# Reading a minibinder's interface with a Nitratiruptor response regulator

The starting design is a 77-residue minibinder with three helices. It lays helix 3 against its target, a DNA-binding response regulator from an unclassified Nitratiruptor, with helix 2 alongside.

Target sequence: MICESLLKGVKALYIEDEETIRNLMKEILTGTFQRFDTASNLNEAKKLLEEHRYDLVISDIELGEKRDGLDFVQKLKEKYEQIIVIMLTAYSEKERLLKAIEAGVNKYLIKPVDPEELKKNICELLEKKYSKKVYDLGQGFRYIASEAKIVHKNNVSKLTKKEKKLLDLLLDHAGQIVPTQTIEEAIWEDEECSNNALRTLVKRVRQKTYKELIKNYSGLGYSLLLDKT

Starting binder sequence: SEEIRELLREAYEDLEEIFEEGLREGKSEEEIREALEKTFAEYREEFKRVGAPELAFKKFLYIMVMFLTMVRKRFRQ

Structure prediction before any mutation:
């Protein structure tokens, strides 16, 4: 699907507290989205969200640092399950970024982010949302997400529900660490997660793919290592 | 075109000099921002006068976003 066509169907809300930057970004992104509204703070954003429906929130203010931002993202995700939240941040500090992911941020991008890079990332998130995509996992492994199948040469492996949830979650955050607690809550939801359940689940996915596909960041979480180009 | 590419380079260099010289001279955040905005407005009119393609004009706008972001980062925590 053509990226420009996907973006034209998007209703976006941009949060930035500096008026000049807010106005410049509005002008830069003119003609990109179906609707592009701006807010100078979280209170304005909340009012706009009550008045209009959005598919995408782009925050140029730090959402993961304070409780107000964490509550904002959590409430957004509760009310609008499919809404995409992107945080633009000047900070690459892993603890801050992990808190944002835990709160429900779909993607963070380290500033400066040129507008074409921003559009590309939005399109990738939208494609995953609408896609019957076959993923190239590297080393000849292909993942057919709609069928929960891993294909390698002439061999086909079927993923269990939890294995699929794990792989899909890591694909949604490809190239980023997903915190252990975030993974456990997403996969086990209302169930209790035993001490080694996640490690065992990761091992099972590795057995159906390859060892280096999922990287462990001790004390932090896991990431999917894919060649993006 | 070469004229548009040169205009983009000139704009970047002038805004960069304002930012860097402002820091060297100990100017305040508002002084640097004001000087950036003044020069930006002058180049904005020049991009309009030469009929710059939309993509080039948006790149010029983003150059200003970059410098305003750098000012904010330098003077705010």
């Amino acid at each position: 699907m053509i990226c420009e066509s996907l973006l034209k169907g998007v209703k976006a809300l941009y949060i930035e507290d500096e008026e000049t930057i807010r106005n410049l970004m509005k002008e830069i992104l003119t003609g990109t989205f179906q609707r592009f509204d701006t807010a100078s703070n979280l209170n304005e954003a909340k009012k706009l969200l009550e008045e209009h429906r959005y598919d995408l929130v782009i925050s140029d203010i730090e959402l993961g640092e304070k409780r107000d931002g964490l509550d904002f993202v959590q409430k957004l995700k509760e009310k609008y399950e499919q809404i995409i939240v992107i945080m633009l941040t000047a900070y690459s500090e892993k603890e801050r970024l992990l808190k944002a992911i835990e709160a429900g941020v779909n993607k963070y991008l380290i500033k400066p982010v040129d507008p074409e890079e921003l559009k590309k990332n939005i399109c990738e998130l939208l494609e995953k949302k609408y896609s019957k995509k076959v993923y190239d996992l590297g080393q000849g492994f292909r993942y057919i997400a709609s069928e929960a199948k891993i294909v390698h040469k002439n061999n086909v492996s079927k993923l269990t529900k939890k294995e699929k949830k794990l792989l899909d979650l890591l694909l949604d955050h490809a190239g980023q660490i997903v915190p252990t607690q975030t993974i456990e809550e997403a996969i086990w939801e209302d169930e209790e997660c035993s001490n080694n359940a996640l490690r065992t689940l990761v091992k099972r996915v590795r057995q159906k793919t390859y060892k280096e596909l999922i990287k462990n960041y001790s004390g932090l979480g896991y990431s999917l290592l894919l060649d993006k180009t | 075109s070469e004229e548009i590419r040169e205009l983009l380079r000139e704009a970047y260099e002038d805004l960069e000099e304002i930012f860097e010289e402002g820091l060297r001279e100990g100017k305040s955040e508002e002084e640097i921002r004001e000087a950036l905005e003044k020069t930006f407005a002058e180049y904005r009119e020049e991009f309009k006068r030469v009929g710059a393609p939309e993509l080039a004009f948006k790149k010029f706008l983003y150059i200003m976003v970059m410098f305003l972001t750098m000012v904010r980062k330098r003077f705010r925590q």

The binder's Phe40, Leu61, Met64, Val65 and Leu68 cover a largely nonpolar helical face, running from target Thr20 to Ile28. Binder Tyr62 reaches the loop around target Val113, while binder Arg33, Arg44 and Arg72 form salt bridges with acidic side chains.

All structures and binding effects here are predicted by computer, not measured at the bench. Each step mutates the working design, meaning the best binder so far.

## Helix 1 and the helix 2 flank

Q: Binder Glu3, on helix 1, has no lasting contact with the target. Does the p.Glu3Arg variant lose affinity?

A: No, predicted affinity is about the same. Arg3 finds no partner either, which probably explains why reversing the charge matters so little. The starting sequence remains the working design.

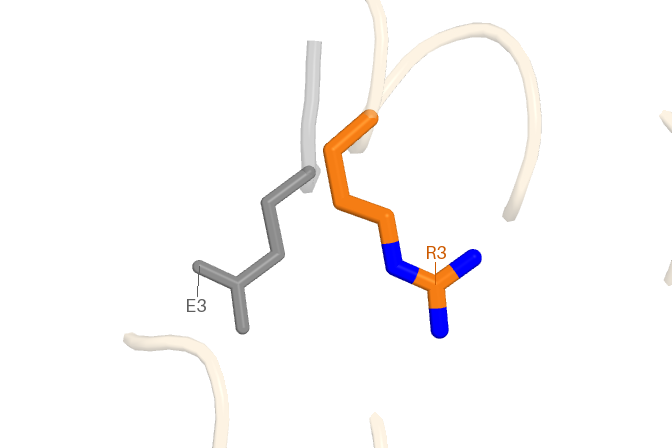
Close-up of p.Glu3Arg, with the old side chain gray and the new one orange; target residues, blue in other views, are too distant to appear. Dashes in these pictures mark polar contacts in a single prediction; the discussion ignores those that don't recur across predictions.

Q: Binder Arg44 forms a salt bridge with target Glu27. In the model, does p.Arg44Ile tighten or loosen the complex?

A: It loosens the complex and is dropped. Ile44 makes no stable contact, although binder Tyr62 picks up target Pro112. The likely cost is the salt bridge, which a short, uncharged side chain cannot supply.

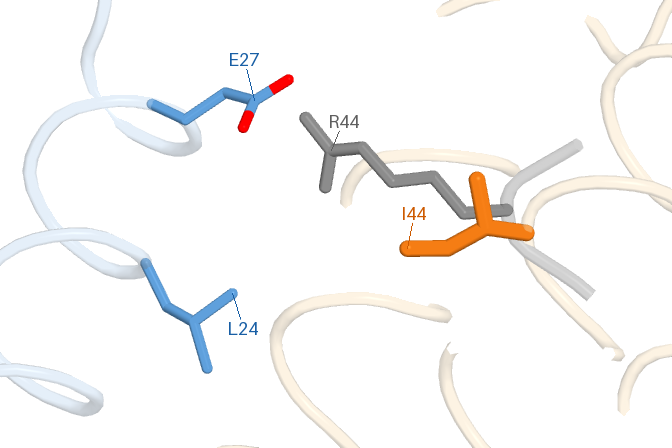
The p.Arg44Ile site, with target Leu24 and Glu27.

## The middle of helix 3

Q: Binder Phe40 rests on target Leu24, and binder Phe57 grazes target Glu27. Binder Lys58 hydrogen-bonds to the target backbone at Ile28 and Thr30, while binder Leu61 covers target Leu24, Glu27 and Ile28. What is expected of p.Phe40Gln + p.Phe57Met + p.Lys58Ser + p.Leu61Phe?

A: Binding is likely much impaired relative to the working design, which stays. The variant cannot be placed reliably on the target. Lost nonpolar surface and shorter reach may contribute, but no single mutation can be blamed.

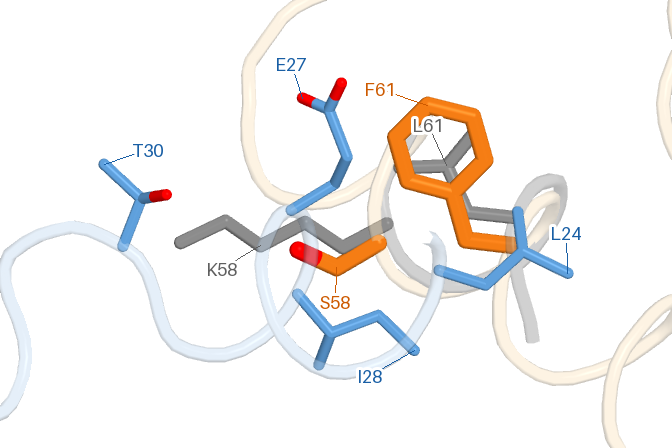
Mutations p.Leu61Phe and p.Lys58Ser, with target Leu24, Glu27, Ile28 and Thr30.

Q: Binder Phe57 and Lys58 sit by target Glu27 and Ile28, respectively. Binder Val65 meets target Leu24 and Met25, and binder Leu68 meets target Thr20 and Ile21. Would p.Phe57His + p.Lys58Arg + p.Val65Trp + p.Leu68Phe make a stronger or weaker candidate?

A: Far weaker, the prediction suggests, so it is discarded. No trustworthy bound arrangement emerges. Large rings may crowd a surface that accommodates valine and leucine, though this step cannot separate their effects from the others.

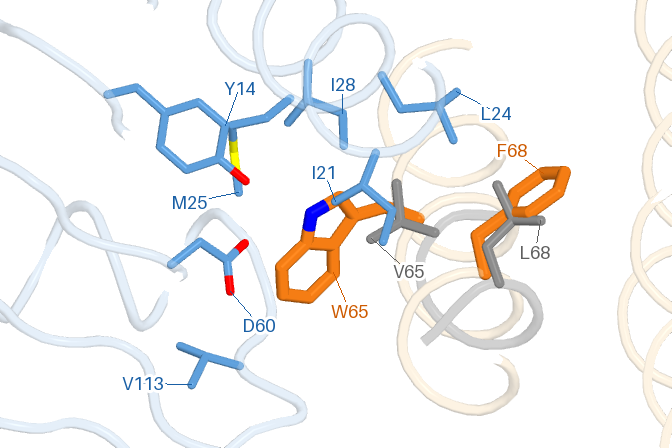
Mutations p.Val65Trp and p.Leu68Phe, among target residues including Ile21, Leu24, Met25 and Ile28.

Q: Binder Tyr62 lies against target Ile28, Val113, Asp114 and Pro115, and hydrogen-bonds to the backbone of that valine. Is p.Tyr62Asn a stronger binder than the working design?

A: No, it is predicted to be weaker, and tyrosine stays. Asn62 keeps the hydrogen bond but packs only against target Pro115, while binder Lys73 gains target Tyr91. The ring's broad contact seems to matter in a way the hydrogen bond cannot replace.

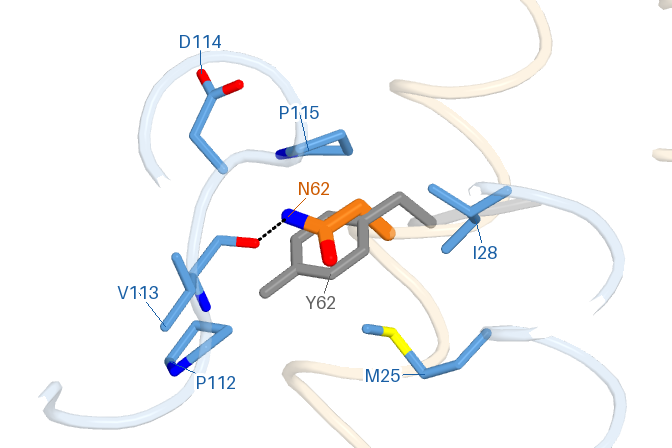
The p.Tyr62Asn site, with target Met25, Ile28 and Pro112 through Pro115.

Q: Binder Glu37 skims target Thr20, binder Leu61 and Met64 share target Leu24, and binder Tyr62 spans target Ile28 and the nearby loop. Does p.Glu37Lys + p.Leu61Ala + p.Tyr62Phe + p.Met64Gly lose affinity?

A: Yes, much of the predicted affinity is lost, and the set is rejected. Lys37 hydrogen-bonds to target Thr20, Phe62 covers target Pro112 through Pro115, and binder Thr69 gains target Lys111. However, Ala61 retains only target Ile28, and Gly64 hardly reaches target Leu24. Uncovering that leucine plausibly outweighs the gains.

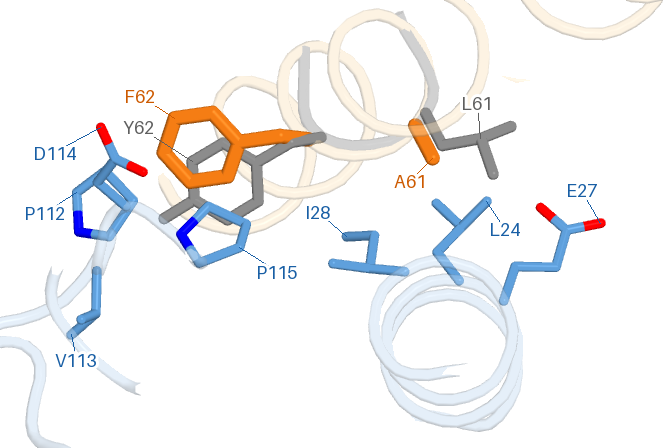
Mutations p.Tyr62Phe and p.Leu61Ala, with target Leu24, Glu27, Ile28 and Pro112 through Pro115.

Q: Binder Arg33 pairs with target Glu18, while binder Leu61, Met64 and Leu68 line the target helix from Thr20 to Ile28. How is p.Arg33His + p.Leu61Asn + p.Met64Glu + p.Leu68Phe expected to compare with the working design?

A: Binding is likely far poorer, so nothing carries forward. The placement is too uncertain to read new contacts. Polar and charged groups facing a nonpolar patch are a reasonable suspect, since burying them means stripping away their water.

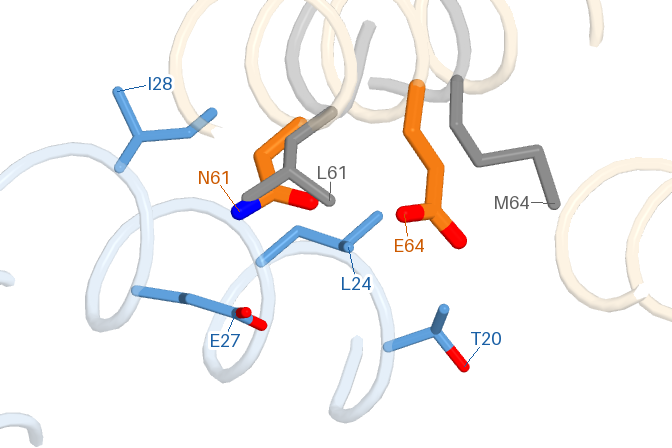
Mutations p.Leu61Asn and p.Met64Glu, overlaid on the earlier design's pose, with target Thr20, Leu24, Glu27 and Ile28.

Q: Binder Leu61 nestles among target Leu24, Glu27 and Ile28. Would p.Leu61Gln alone give a stronger or weaker candidate?

A: Much weaker, it seems from the model, and leucine stays. The binder adopts a different pose, with Gln61 touching only target Leu24. This step isolates position 61 and suggests that a polar amide is a poor match for the hydrophobic surface there.

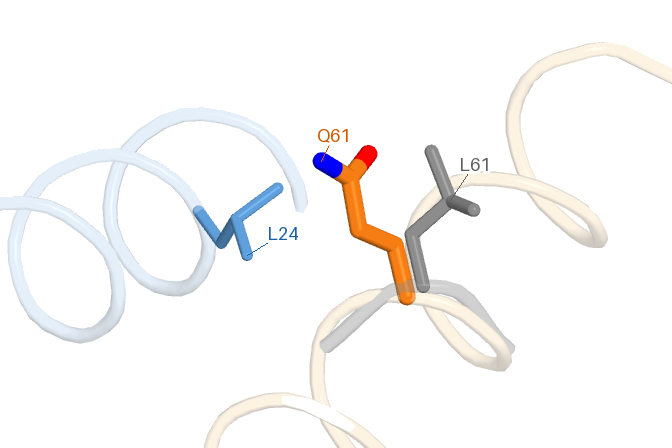
The p.Leu61Gln site beside target Leu24, with the old binder overlaid on the new pose.

Q: Binder Phe57 makes only glancing contact with target Glu27. Is p.Phe57Asp a stronger binder than the working design?

A: No, it is predicted to be far weaker and is set aside. Asp57 has no persistent target contact, and contacts alone do not explain so large a loss. Its charge might repel target Glu27, or the ring might support the binder's own fold.

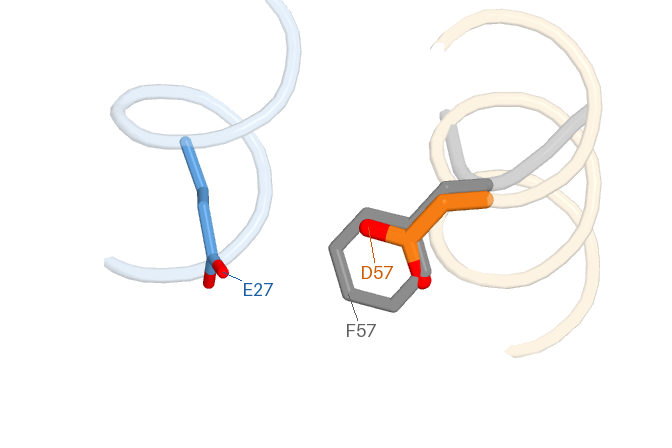
The p.Phe57Asp site beside target Glu27.

## Along helix 3 and its neighbors

Q: Binder Met66 has no regular partner on the target. Does p.Met66Lys lose affinity?

A: No, it gains predicted affinity and becomes the working design. Lys66 packs against target Pro112. Lysine's flexible carbon chain can rest on a proline ring while its charged tip stays in water, which may suit this loop.

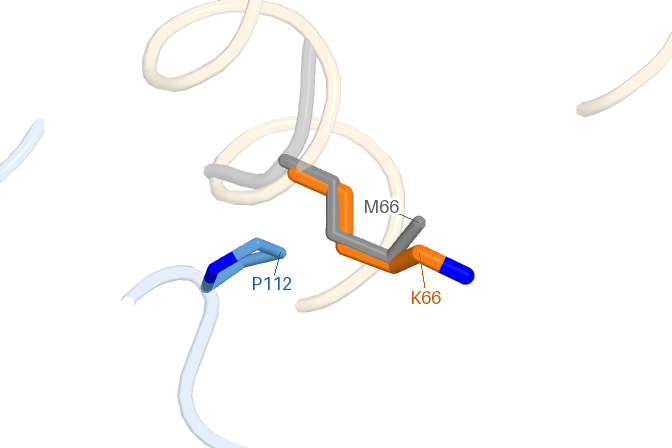
The p.Met66Lys site beside target Pro112.

Q: Binder Leu61 still touches target Leu24, Glu27 and Ile28. Does the conservative p.Leu61Met tighten or loosen the modelled complex?

A: It loosens it, so leucine is retained. Met61 meets the same residues, and binder Thr69 gains target Lys111. Yet binder Lys58 loses its backbone hydrogen bond to target Thr30, and binder Arg72 its salt bridge to target Glu18. Leucine's branched shape, as well as its hydrophobicity, may help seat the whole helix.

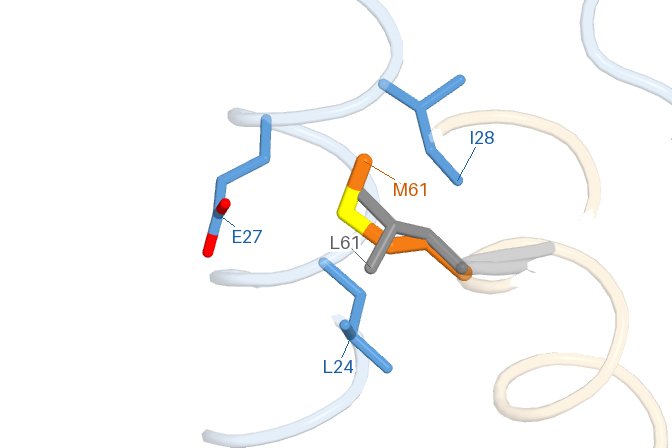
The p.Leu61Met site, with target Leu24, Glu27 and Ile28.

Q: Binder Met70, one helical turn beyond Lys66, makes no sustained target contact. What is the expected outcome of p.Met70Tyr?

A: Binding is likely improved, and this mutation joins p.Met66Lys in the working design. Tyr70 also settles against target Pro112. Aromatic faces often pair well with proline rings, a plausible source of the gain.

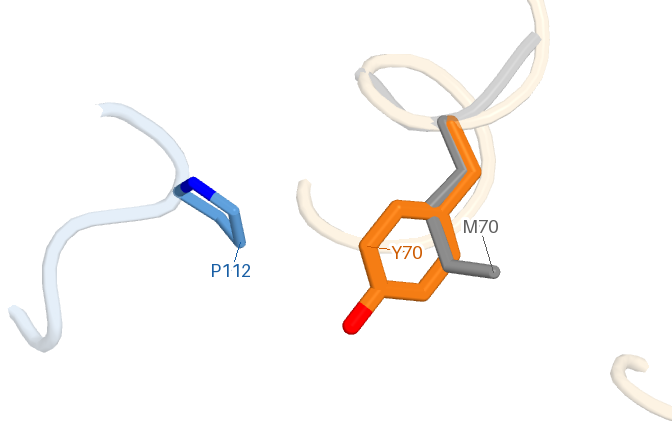
The p.Met70Tyr site beside target Pro112.

Q: On neighboring helix 2, binder Arg44 still pairs with target Glu27. Would p.Arg44Gly be a stronger or weaker candidate?

A: Weaker, by prediction, and it is not kept. Gly44 has no side chain to reach the target. Isoleucine and glycine differ greatly, yet both fall short here, pointing to the missing salt bridge as the shared cause.

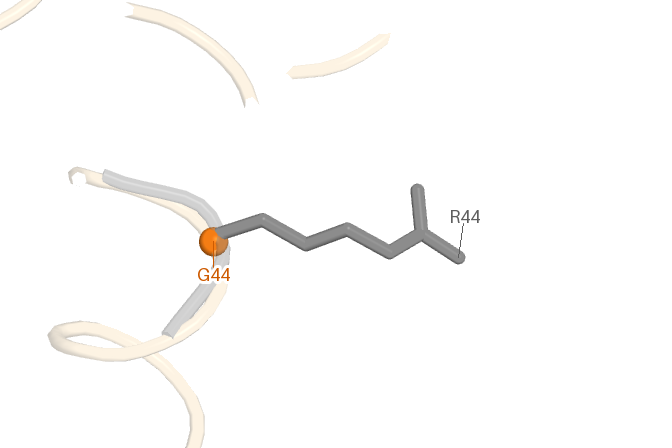
The p.Arg44Gly site, with the old binder overlaid on the new pose and no target residue close enough to show.

Q: Binder Arg5 has no stable target contact, and binder Glu37 brushes target Thr20. Binder Tyr62 packs along target Val113 through Pro115 and hydrogen-bonds to that backbone, while binder Met64 rests on target Leu24. Is p.Arg5Glu + p.Glu37Lys + p.Tyr62Phe + p.Met64Gly a stronger binder than the working design?

A: Yes, it is computed to be stronger, and all four mutations carry forward. Phe62 gives up the hydrogen bonds but extends its packing to target Pro112. Glu5 has no partner, Lys37 only grazes target Thr20, and Gly64 scarcely meets target Leu24. The extended packing may help, but no mutation can take sole credit.

Three of these mutations also appeared in the rejected set containing p.Leu61Ala. That casts suspicion on the alanine, although the two variants also differ at binder positions 5, 66 and 70.

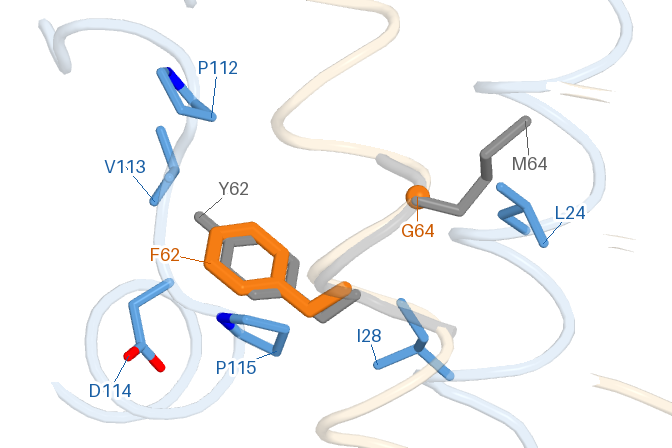
Mutations p.Tyr62Phe and p.Met64Gly, with target Leu24, Ile28 and Pro112 through Pro115.

## Around the rim and beyond

Q: Binder Ile4, on helix 1, does not engage the target steadily. Does p.Ile4Val lose affinity?

A: No, modelled affinity is essentially preserved. Val4 also stays out of the interface, so trimming one carbon probably changes little. The working design keeps isoleucine.

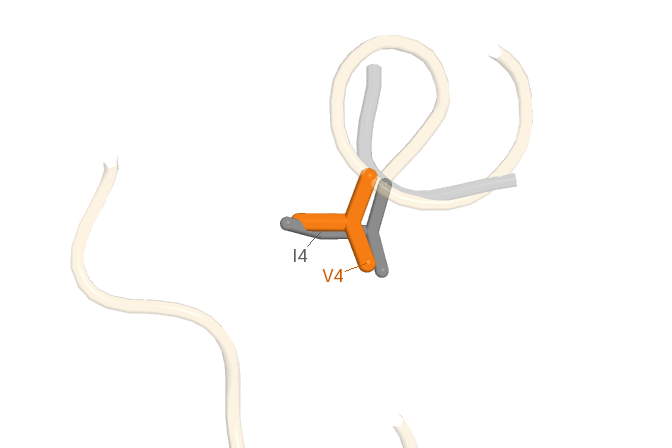
The p.Ile4Val site, with no target residue near enough to draw.

Q: Binder Lys66 leans on target Pro112. In the model, does p.Lys66Phe tighten or loosen the complex?

A: It loosens the complex greatly, and lysine stays. Phe66 meets target Lys111 instead. Binder Thr69 and Tyr70 both lose target Pro112, and binder Lys58 loses its hydrogen bond to target Thr30 while approaching the like-charged target Lys119. New contacts from binder Leu55 and Lys59 to target Glu116 and Asp114, respectively, do not compensate. The rigid ring seems to shift the helix in a way that flexible lysine and methionine do not.

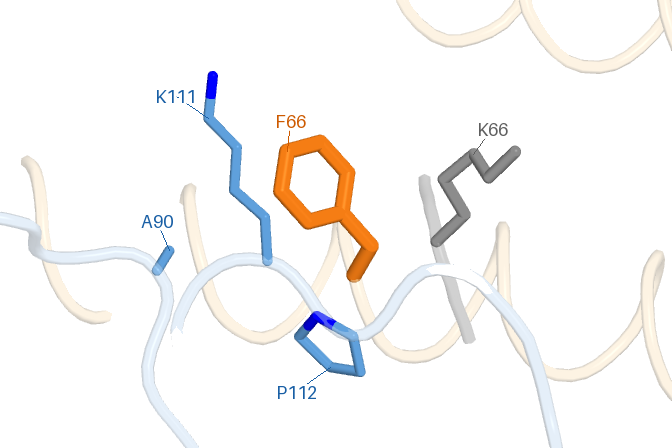
The p.Lys66Phe site, with target Ala90, Lys111 and Pro112.

Q: Binder Val71 lies on helix 3 without a consistent target contact. What is expected of p.Val71Thr?

A: Binding is likely comparable, and the working design is unchanged. Thr71 is similar in size and equally unengaged, so its hydroxyl probably has little bearing on the interface.

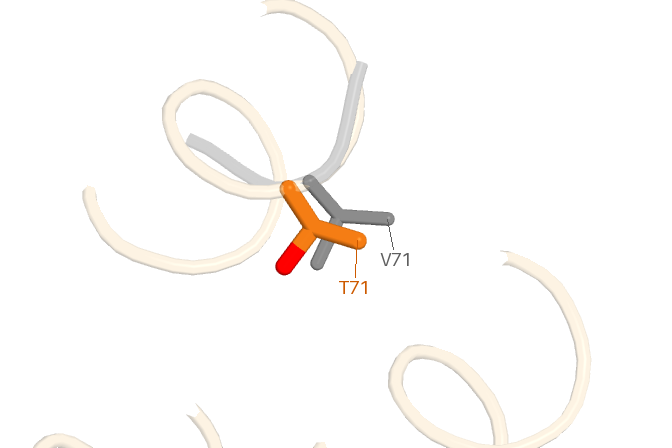
The p.Val71Thr site, with no target residue within drawing range.

## The whole interface

The best design overall carries p.Arg5Glu + p.Glu37Lys + p.Tyr62Phe + p.Met64Gly + p.Met66Lys + p.Met70Tyr. It is predicted to bind far better than the start, and its interface is modelled with confidence.

Final binder sequence: SEEIEELLREAYEDLEEIFEEGLREGKSEEEIREALKKTFAEYREEFKRVGAPELAFKKFLFIGVKFLTYVRKRFRQ

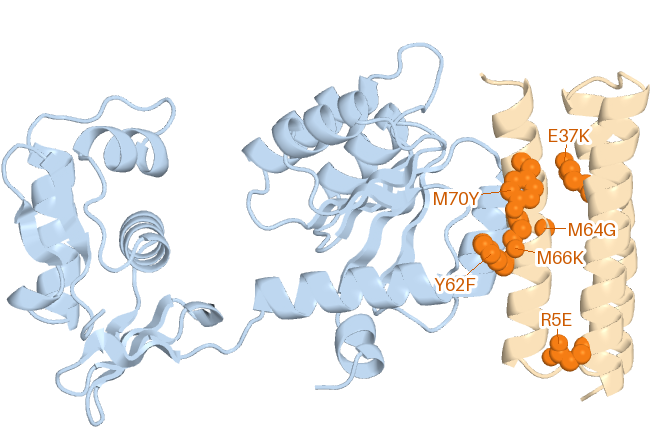
The final complex, with the target pale blue, the binder pale orange and side chains that differ from the start as orange spheres.

Against the target helix, the predictions favor well-fitted nonpolar side chains, most clearly leucine at binder position 61. Binder Phe40, Val65 and Leu68 complete that patch, though none is tested alone. Against the target stretch from Pro112 to Pro115, they favor an aromatic ring at binder position 62, flexible lysine at 66 and tyrosine at 70.

Around the edges, they favor keeping binder Arg44 paired with target Glu27. The best design also retains backbone hydrogen bonds from binder Lys58 and salt bridges from binder Arg72 to target Glu16, Asp17 and now Asp60. Binder Lys73 and Gln77 extend the interface to target Tyr91.

On the binder, the predictions argue against a polar or reshaped side chain at 61, a small polar one at 62, aspartate at 57, a bulky ring at 66 and giving up the salt bridge at 44.